User: How does this antibody Fv sit on its target, the putative acyl-CoA thioesterase YneP?

Target: MMAKERLNLPSDWHGIAFRVRYQENDPMGVVYHTNYLNWFELGRTEMIRDLGFRYRDMEAAGLLLPLIDASLSYGHPARYDDRVAIYTRITEFSKLRIDYEYKIHLLDEHDTAVGDSSSAGERPIFKRDAELPGTPLTSGSTRHVWVNKDFKPVRLDKQVPALYYALVESLQM

Starting design: VH: EVQLVESGGGLVQPGGSLRLSCAASEFTLSKYHMSWVRQAPGKGLEWVSVIYFDGETDYADSVKGRFTISRDSSKNTLYLQMNSLRAEDTAVYYCARTSYLIGFKYWGQGTLVTVSS VL: DIQMTQPPSPLFASVGDRVTITCRASQSLSDNLAWYQQKPGKAPKLLIYKTSNLASGVPSRFSGSGSETEFTLTISSLQPDDFATYYCQQQWLAAWTFGQGTKVEIK

This is the structural model for those sequences.
Amino acid sequence: MMAKERLNLPSDWHGIAFRVRYQENDPMGVVYHTNYLNWFELGRTEMIRDLGFRYRDMEAAGLLLPLIDASLSYGHPARYDDRVAIYTRITEFSKLRIDYEYKIHLLDEHDTAVGDSSSAGERPIFKRDAELPGTPLTSGSTRHVWVNKDFKPVRLDKQVPALYYALVESLQM
Amino acid sequence: EVQLVESGGGLVQPGGSLRLSCAASEFTLSKYHMSWVRQAPGKGLEWVSVIYFDGETDYADSVKGRFTISRDSSKNTLYLQMNSLRAEDTAVYYCARTSYLIGFKYWGQGTLVTVSS
Amino acid sequence: DIQMTQPPSPLFASVGDRVTITCRASQSLSDNLAWYQQKPGKAPKLLIYKTSNLASGVPSRFSGSGSETEFTLTISSLQPDDFATYYCQQQWLAAWTFGQGTKVEIK
Repeated sequence: MMAKERLNLPSDWHGIAFRVRYQENDPMGVVYHTNYLNWFELGRTEMIRDLGFRYRDMEAAGLLLPLIDASLSYGHPARYDDRVAIYTRITEFSKLRIDYEYKIHLLDEHDTAVGDSSSAGERPIFKRDAELPGTPLTSGSTRHVWVNKDFKPVRLDKQVPALYYALVESLQM
Repeated sequence: EVQLVESGGGLVQPGGSLRLSCAASEFTLSKYHMSWVRQAPGKGLEWVSVIYFDGETDYADSVKGRFTISRDSSKNTLYLQMNSLRAEDTAVYYCARTSYLIGFKYWGQGTLVTVSS
Repeated sequence: DIQMTQPPSPLFASVGDRVTITCRASQSLSDNLAWYQQKPGKAPKLLIYKTSNLASGVPSRFSGSGSETEFTLTISSLQPDDFATYYCQQQWLAAWTFGQGTKVEIK
């Protein structure tokens, strides 16, 4: 049991919304595909922040989290001035790695179920099985490993025990 | 309601040993992190040890090598084995259900350990 | 270990006063700080977690603020039930270090 950790996965969905900016579009009038990776980063970074951790504090504790794999599946394009939501959840989690899944939905202009990225209020959590607000646009995943500043694998529970056990507690909910 | 009840405290000579117990009710102890926290007479709180839900343990430097935290899932009970006791170990010992997300929400009433010749 | 420093005890106050208790950490906690209340002969009671979140059943006159290394517990209007000792606790690294406590006593 203790040699390989098993958690109640997948997690619930963390939601954050924002407005697509002009600079994120390509000449064809749709969001350029690489910007979805930037949105994925926003999603996971804010999810971790809502757990009480900032990346800079984790880095000061000697922890780096390089991305080793990413995938995207495009359904429909996002466009300038669309209001979109990024839903993020953890799909795999261990002392050595973390994997995420993402969904990007188009929101109605007045949908208040998901707060924007600069909101001072709480960001919503949606149950794993819940129907996520908005119309599906794009989905994807990223895979990451915990490493030290020499890019050698480290155990999260030794480097940043607060983050490891906070995530364990959240996922068992 | 969640309840934690400590027992096993008492008077012991320096160099002696004592085992504390903490009986948990209304929750499965092995699904949570559990800690011992002590308070010397007239002093503040000092965290002593934790056992995480996955069985990993950690200790304050002041007790490392002398104290052992453990649990028995079949009895829903947390233990603290204290060896090589010193006068400075004299304190009320609390068990507490531990969370990095919420803090130490549930505490027992405490059990007094006195180390004196 | 992260050192947690609270102001000297006791802090004297009267019923109805606004009471502010500070807590300083020796390194950044981000917002990973909890506050506890303890009365003589009783176990500590969780008041605030993650700097500003009120634990269930805790009166709204209690509030928490701060970040990084500086944190504050505020009691907006002190009640007779609030004369107690207050501890801050860091929740960032493995040792959950407590401050030495600040006792609030009747003036």

Advisor: The structures are computed, so every binding effect here is a prediction rather than a measurement. Numbering is sequential along each chain. Antibody residues are marked HC (heavy chain) or LC (light chain), and unmarked residues belong to the target.

The heavy chain covers a target helix. HC His33, Tyr52, Phe53 and Tyr100 surround Tyr165, while HC His33, HC Ser99 and the backbones of HC Tyr100 and Leu101 hydrogen-bond to Glu169. The light chain meets a neighboring loop, where LC Asn32 bonds to the Gly52 backbone, LC Trp92 rests on Phe53, and LC Glu68 pairs with Arg54.

User: Say I introduce HC p.Phe53Ile. What happens to binding?

Advisor: Predicted binding increases, and this variant becomes the parent sequence. In CDR-H2, HC Phe53 lies against Tyr165 and Val168, whereas isoleucine meets Val168, Glu169 and Gln172. HC His33 gains a hydrogen bond to the Tyr165 backbone, although the HC Glu56 salt bridge to Arg155 and the HC Leu101 backbone bond to Glu169 disappear. The smaller, branched side chain may let the helix settle more comfortably.

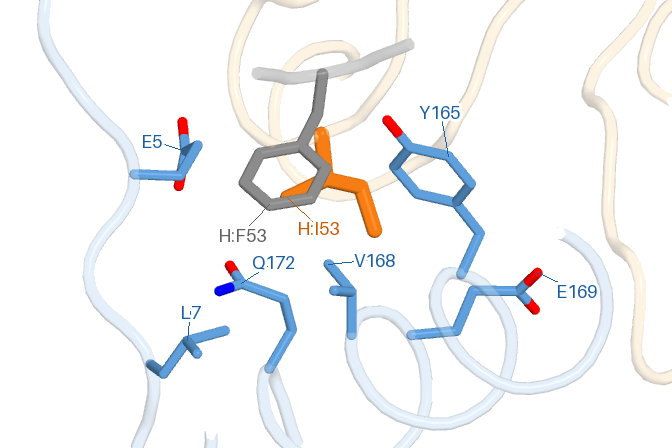
HC p.Phe53Ile near Tyr165, Val168, Glu169 and Gln172, with the old side chain gray, the new one orange and target residues blue. Throughout, dashed lines are the polar contacts of just the one model drawn; the description keeps to bonds found in a majority of the models.

User: Would HC p.Lys31Arg help or hurt the interaction?

Advisor: Neither, really, in the predictions, so the parent sequence stays. Lysine at this CDR-H1 position only grazes Gln172, and arginine grazes Gln172 and Met173. The swap keeps the positive charge and finds no firm partner.

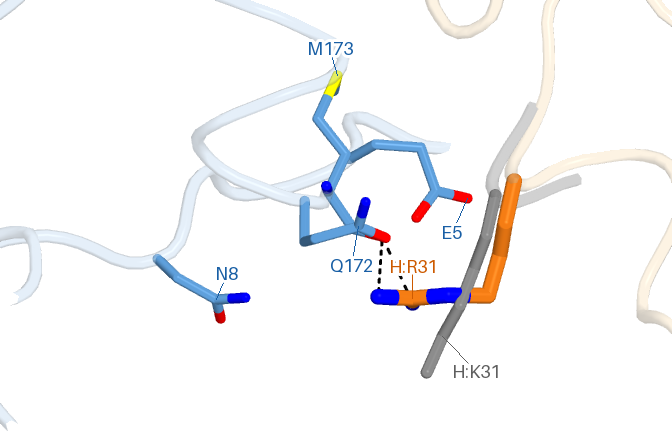
HC p.Lys31Arg near Gln172 and Met173.

User: Does HC p.Ser30Tyr sacrifice binding strength?

Advisor: No, modeled strength is preserved, with no gain worth carrying forward. Neither serine nor the much larger tyrosine keeps in contact with the target from this part of CDR-H1.

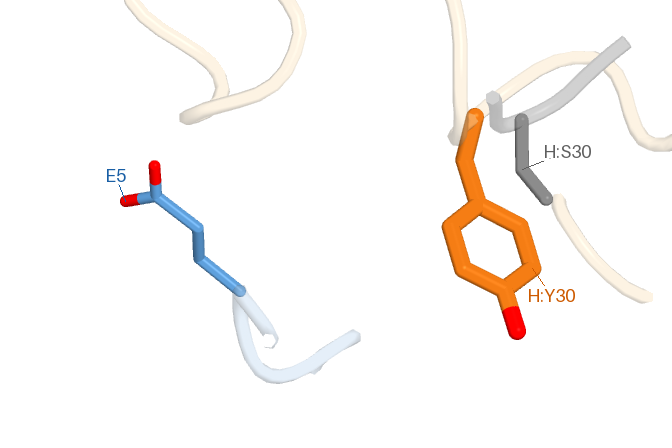
HC p.Ser30Tyr with the target's Glu5.

User: What happens to binding with HC p.Ser99Lys?

Advisor: Predicted binding decreases, and the swap is dropped. HC Ser99 in CDR-H3 hydrogen-bonds to Glu169. Lysine could in principle form a salt bridge, but it merely lies against the glutamate. Despite new contacts at the target loop, HC His33 loses its bond to the Tyr165 backbone and HC Tyr100 leaves Ala166. The long side chain probably fits poorly where a short hydroxyl reaches.

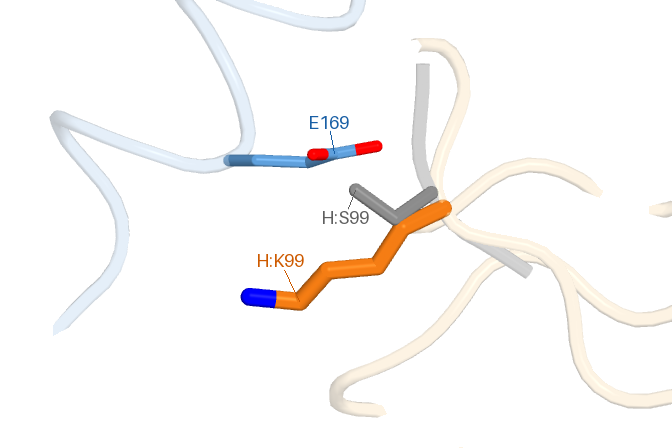
HC p.Ser99Lys beside Glu169.

User: Would combining HC p.Ser30Gly, p.Ile53Val, p.Tyr100Ile and p.Leu101Tyr help or hurt?

Advisor: It is predicted to hurt badly, so none is kept. In the parent sequence, HC Ser30 is free, HC Ile53 touches the helix, HC Tyr100 spans Pro161, Ala162, Tyr165 and Ala166, and HC Leu101 covers Ala166 and Glu169. The variant has no reliable placement on the target. Removing one ring from CDR-H3 and adding another next door could spoil the fit, but no single swap can be blamed.

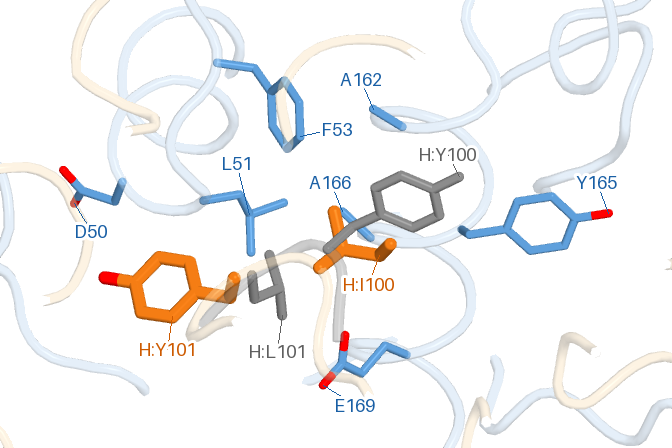
HC p.Tyr100Ile and p.Leu101Tyr near Phe53, Tyr165, Ala166 and Glu169.

User: Does HC p.Ser30Lys cost any strength?

Advisor: No, computed strength is about the same, and the parent sequence stands. Like serine and tyrosine, lysine makes no lasting target contact, which suggests this position lies outside the interface.

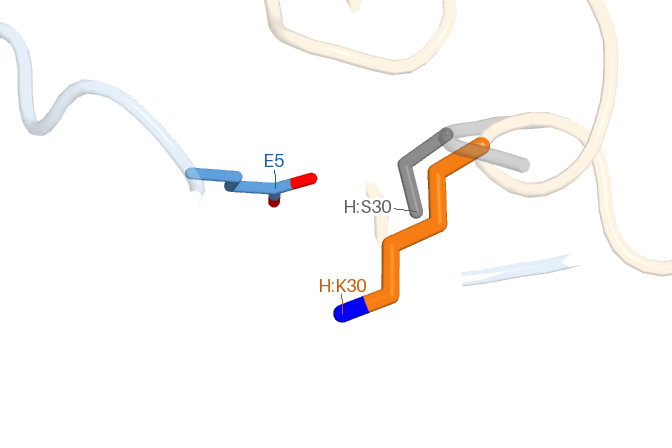
HC p.Ser30Lys with the target's Glu5.

User: Suppose I introduce HC p.Tyr52Trp. What does binding do?

Advisor: It decreases in the model, so tyrosine stays. Both rings sit against Tyr165 from CDR-H2. LC Trp92 gains contact with Asp57, while LC Leu93 loses Pro161. The bulkier indole may nudge the antibody, but these contacts do not clearly explain the decline.

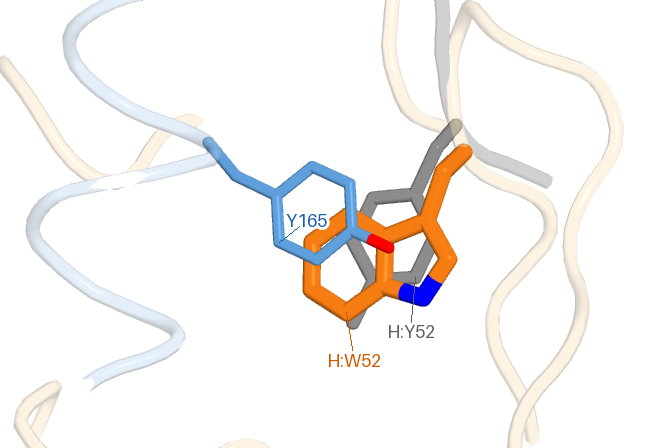
HC p.Tyr52Trp beside Tyr165.

User: Would HC p.Ser99Leu help or hurt?

Advisor: The prediction is that it hurts, and it is set aside. Leucine has no hydroxyl to offer Glu169 and hardly reaches it. HC Leu101 regains its backbone bond to Glu169, but HC His33 again loses its bond to Tyr165. Lysine and leucine both forfeit serine's hydrogen bond, so this position seems to favor a small donor.

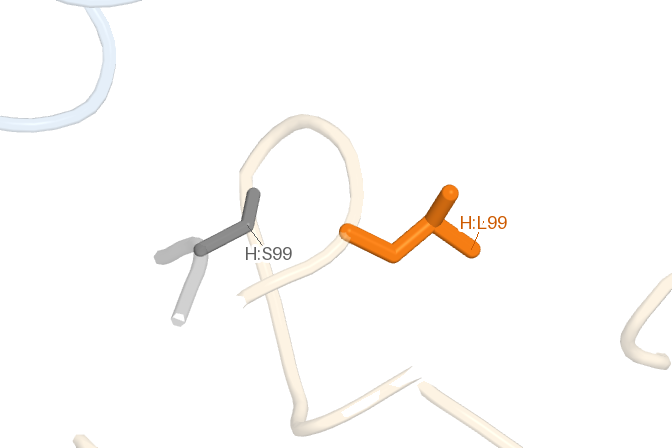
HC p.Ser99Leu, with the old binder laid onto the new pose.

User: Do HC p.His33Trp and LC p.Lys50Leu together sacrifice strength?

Advisor: Yes, a great deal of predicted strength is lost, and both are discarded. HC His33 nestles against Tyr165 and Glu169 and hydrogen-bonds to each, while LC Lys50 in CDR-L2 only skims Gly52 and Phe53. The variant's position is too uncertain to read contacts from. Tryptophan may crowd the helix, though the lost lysine could also matter.

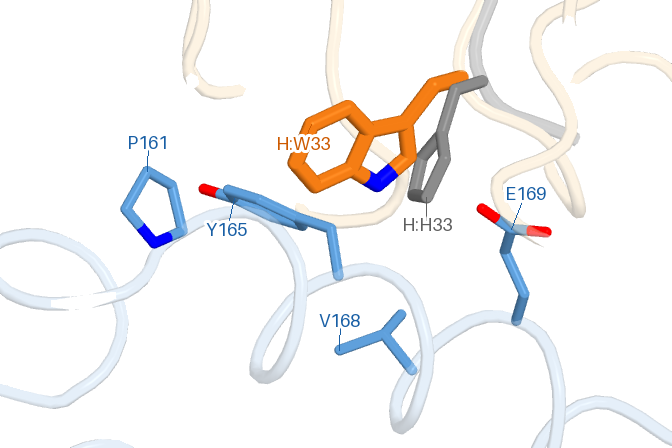
HC p.His33Trp near Tyr165, Val168 and Glu169, with the variant laid onto the earlier design's pose.

User: If I introduce HC p.Phe104Leu with LC p.Asp31Leu, what happens?

Advisor: Binding is expected to increase, and both swaps enter the parent sequence. HC position 104 in CDR-H3 has no steady target contact before or after. In CDR-L1, LC Asp31 brushes Gly52, and its leucine replacement brushes Arg54. HC His33 even loses its bond to Glu169. The contacts do not account for the gain, and neither swap can be credited alone.

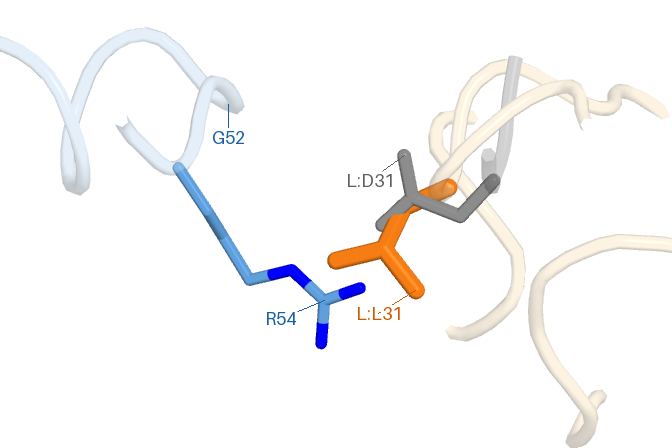
LC p.Asp31Leu near Gly52 and Arg54.

User: Would HC p.Tyr100Phe help or hurt?

Advisor: It helps in the predictions, giving a new parent sequence. Phenylalanine gives up Ala162 but keeps Tyr165, Ala166 and the backbone bond to Glu169. LC Trp92 also leaves Ala162, while LC Trp96 gains Pro161 and LC Glu68 forms a salt bridge with Arg56. The hydroxyl appears dispensable on this largely nonpolar patch, and removing it may allow a favorable shift of the light chain.

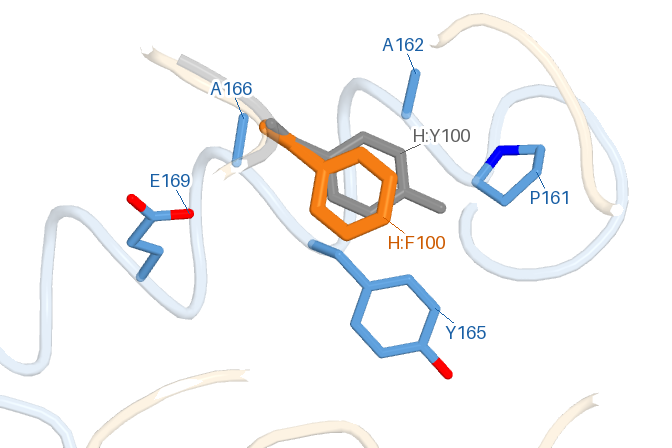
HC p.Tyr100Phe near Ala162, Tyr165, Ala166 and Glu169.

User: Does combining HC p.His33Phe, p.Glu56Ile and p.Phe100Tyr with LC p.Asn32Leu sacrifice strength?

Advisor: No, modeled strength improves, and all these swaps join the parent sequence. HC Phe33 keeps histidine's contacts with Tyr165 and Glu169, without the hydrogen bond to the Tyr165 backbone. HC Glu56 skims Lys95 and Tyr165, and isoleucine skims only Tyr165. The restored HC Tyr100 regains Ala162. LC Leu32 settles onto Gly52 and Phe53, which asparagine only brushes in the previous design.

Elsewhere, HC Asp54 now bonds to Tyr165 and LC Ser30 to the Gly52 backbone, while HC Ile53 leaves Val168 and Glu169 and HC Leu101 leaves Leu51. Better nonpolar coverage may contribute, but the gain belongs to the group and does not show that tyrosine beats phenylalanine at HC position 100.

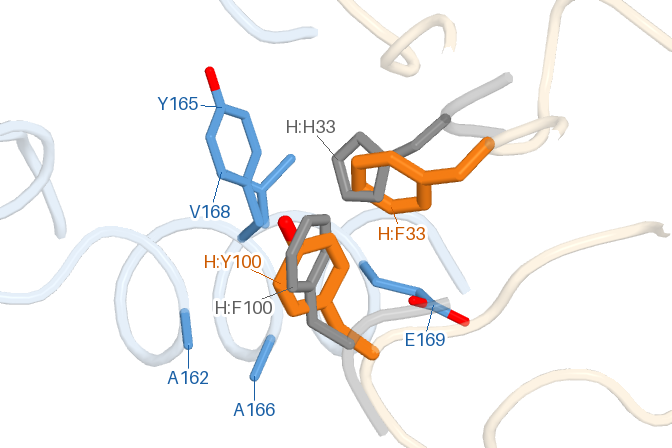
HC p.Phe100Tyr and p.His33Phe near Ala162, Tyr165, Ala166 and Glu169.

User: What happens to binding if I introduce LC p.Leu93Ile?

Advisor: Predicted binding stays put, as does the parent sequence. Leucine in CDR-L3 makes only glancing contact with Pro161, so little seems to be lost when isoleucine falls out of touch.

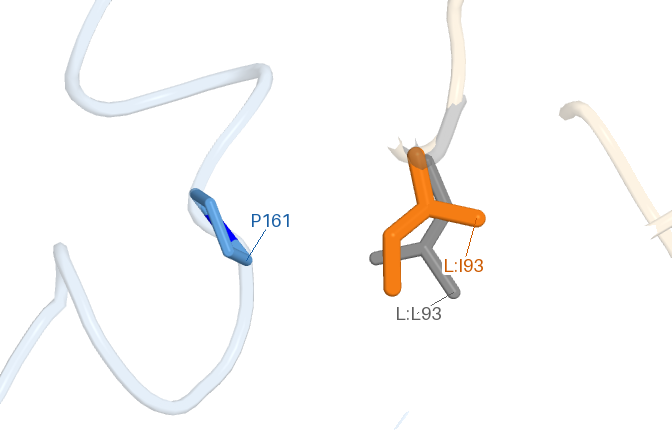
LC p.Leu93Ile near Pro161.

User: Would HC p.Asp54Tyr with LC p.Leu31Glu help or hurt?

Advisor: The pair is predicted to hurt severely and is not kept. HC Asp54 touches and hydrogen-bonds to Tyr165, but tyrosine lies against Arg6 instead. LC Leu31 by now rests on Gly52 and Arg54, with a backbone-to-backbone bond to Gly52, whereas glutamate keeps no steady contact. HC Tyr100 also loses Ala162, and LC Ser67 its bond to Arg54. The hold on both helix and loop appears to loosen, though each swap's share is unknown.

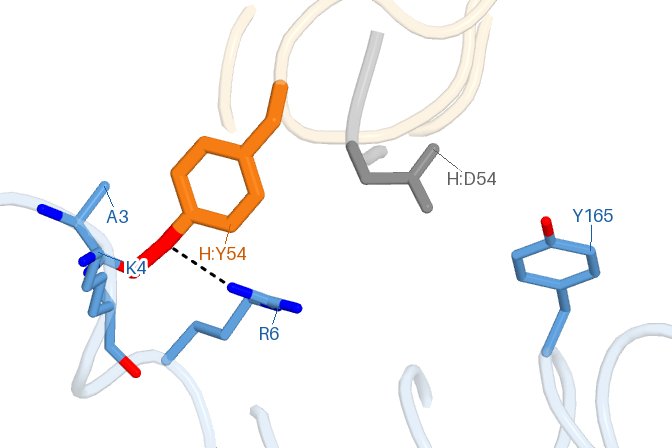
HC p.Asp54Tyr near Lys4, Arg6 and Tyr165.

User: Which design comes out best, and what does this target want?

Advisor: The best carries HC p.His33Phe, p.Phe53Ile, p.Glu56Ile and p.Phe104Leu, with LC p.Asp31Leu and p.Asn32Leu. It is predicted to bind far better than the start, with a confidently modeled interface.

Final design: VH: EVQLVESGGGLVQPGGSLRLSCAASEFTLSKYFMSWVRQAPGKGLEWVSVIYIDGITDYADSVKGRFTISRDSSKNTLYLQMNSLRAEDTAVYYCARTSYLIGLKYWGQGTLVTVSS VL: DIQMTQPPSPLFASVGDRVTITCRASQSLSLLLAWYQQKPGKAPKLLIYKTSNLASGVPSRFSGSGSETEFTLTISSLQPDDFATYYCQQQWLAAWTFGQGTKVEIK

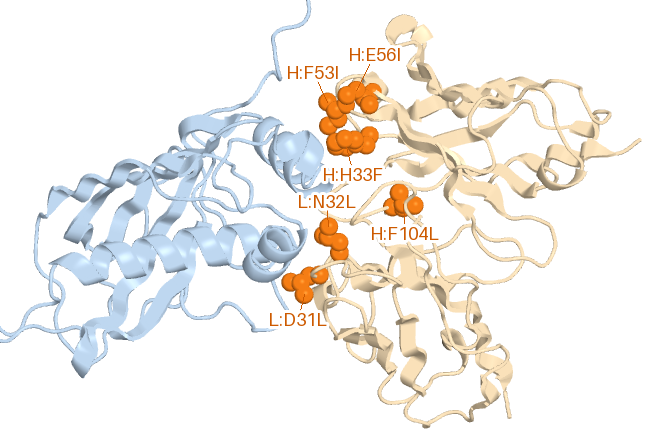
The whole final complex, with the target pale blue, the binder pale orange and side chains that differ from the start as orange spheres.

On the helix, the predictions favor rings at HC positions 33, 52 and 100 around Tyr165, with HC Asp54 supplying a hydrogen bond. Glu169 is best served by the small hydroxyl of HC Ser99 and the backbone of HC position 100, with HC Leu101 packed alongside. Isoleucine is favored over phenylalanine at HC position 53.

At the loop, the favored design lays LC Leu31, Leu32 and Trp92 across Gly52, Phe53 and Arg54, ringed by polar contacts. LC Ser30 and Ser67 hydrogen-bond to Arg54, LC Glu68 pairs with Arg54 and Arg56, and LC Lys50 pairs with Glu122.

The swaps at HC positions 30 and 31 and LC position 93 make little difference. The predictions argue against lysine or leucine at HC position 99 and tryptophan at HC position 52. They also urge caution with bulkier rings at HC positions 33, 54 and 101, although those appear only in combined swaps.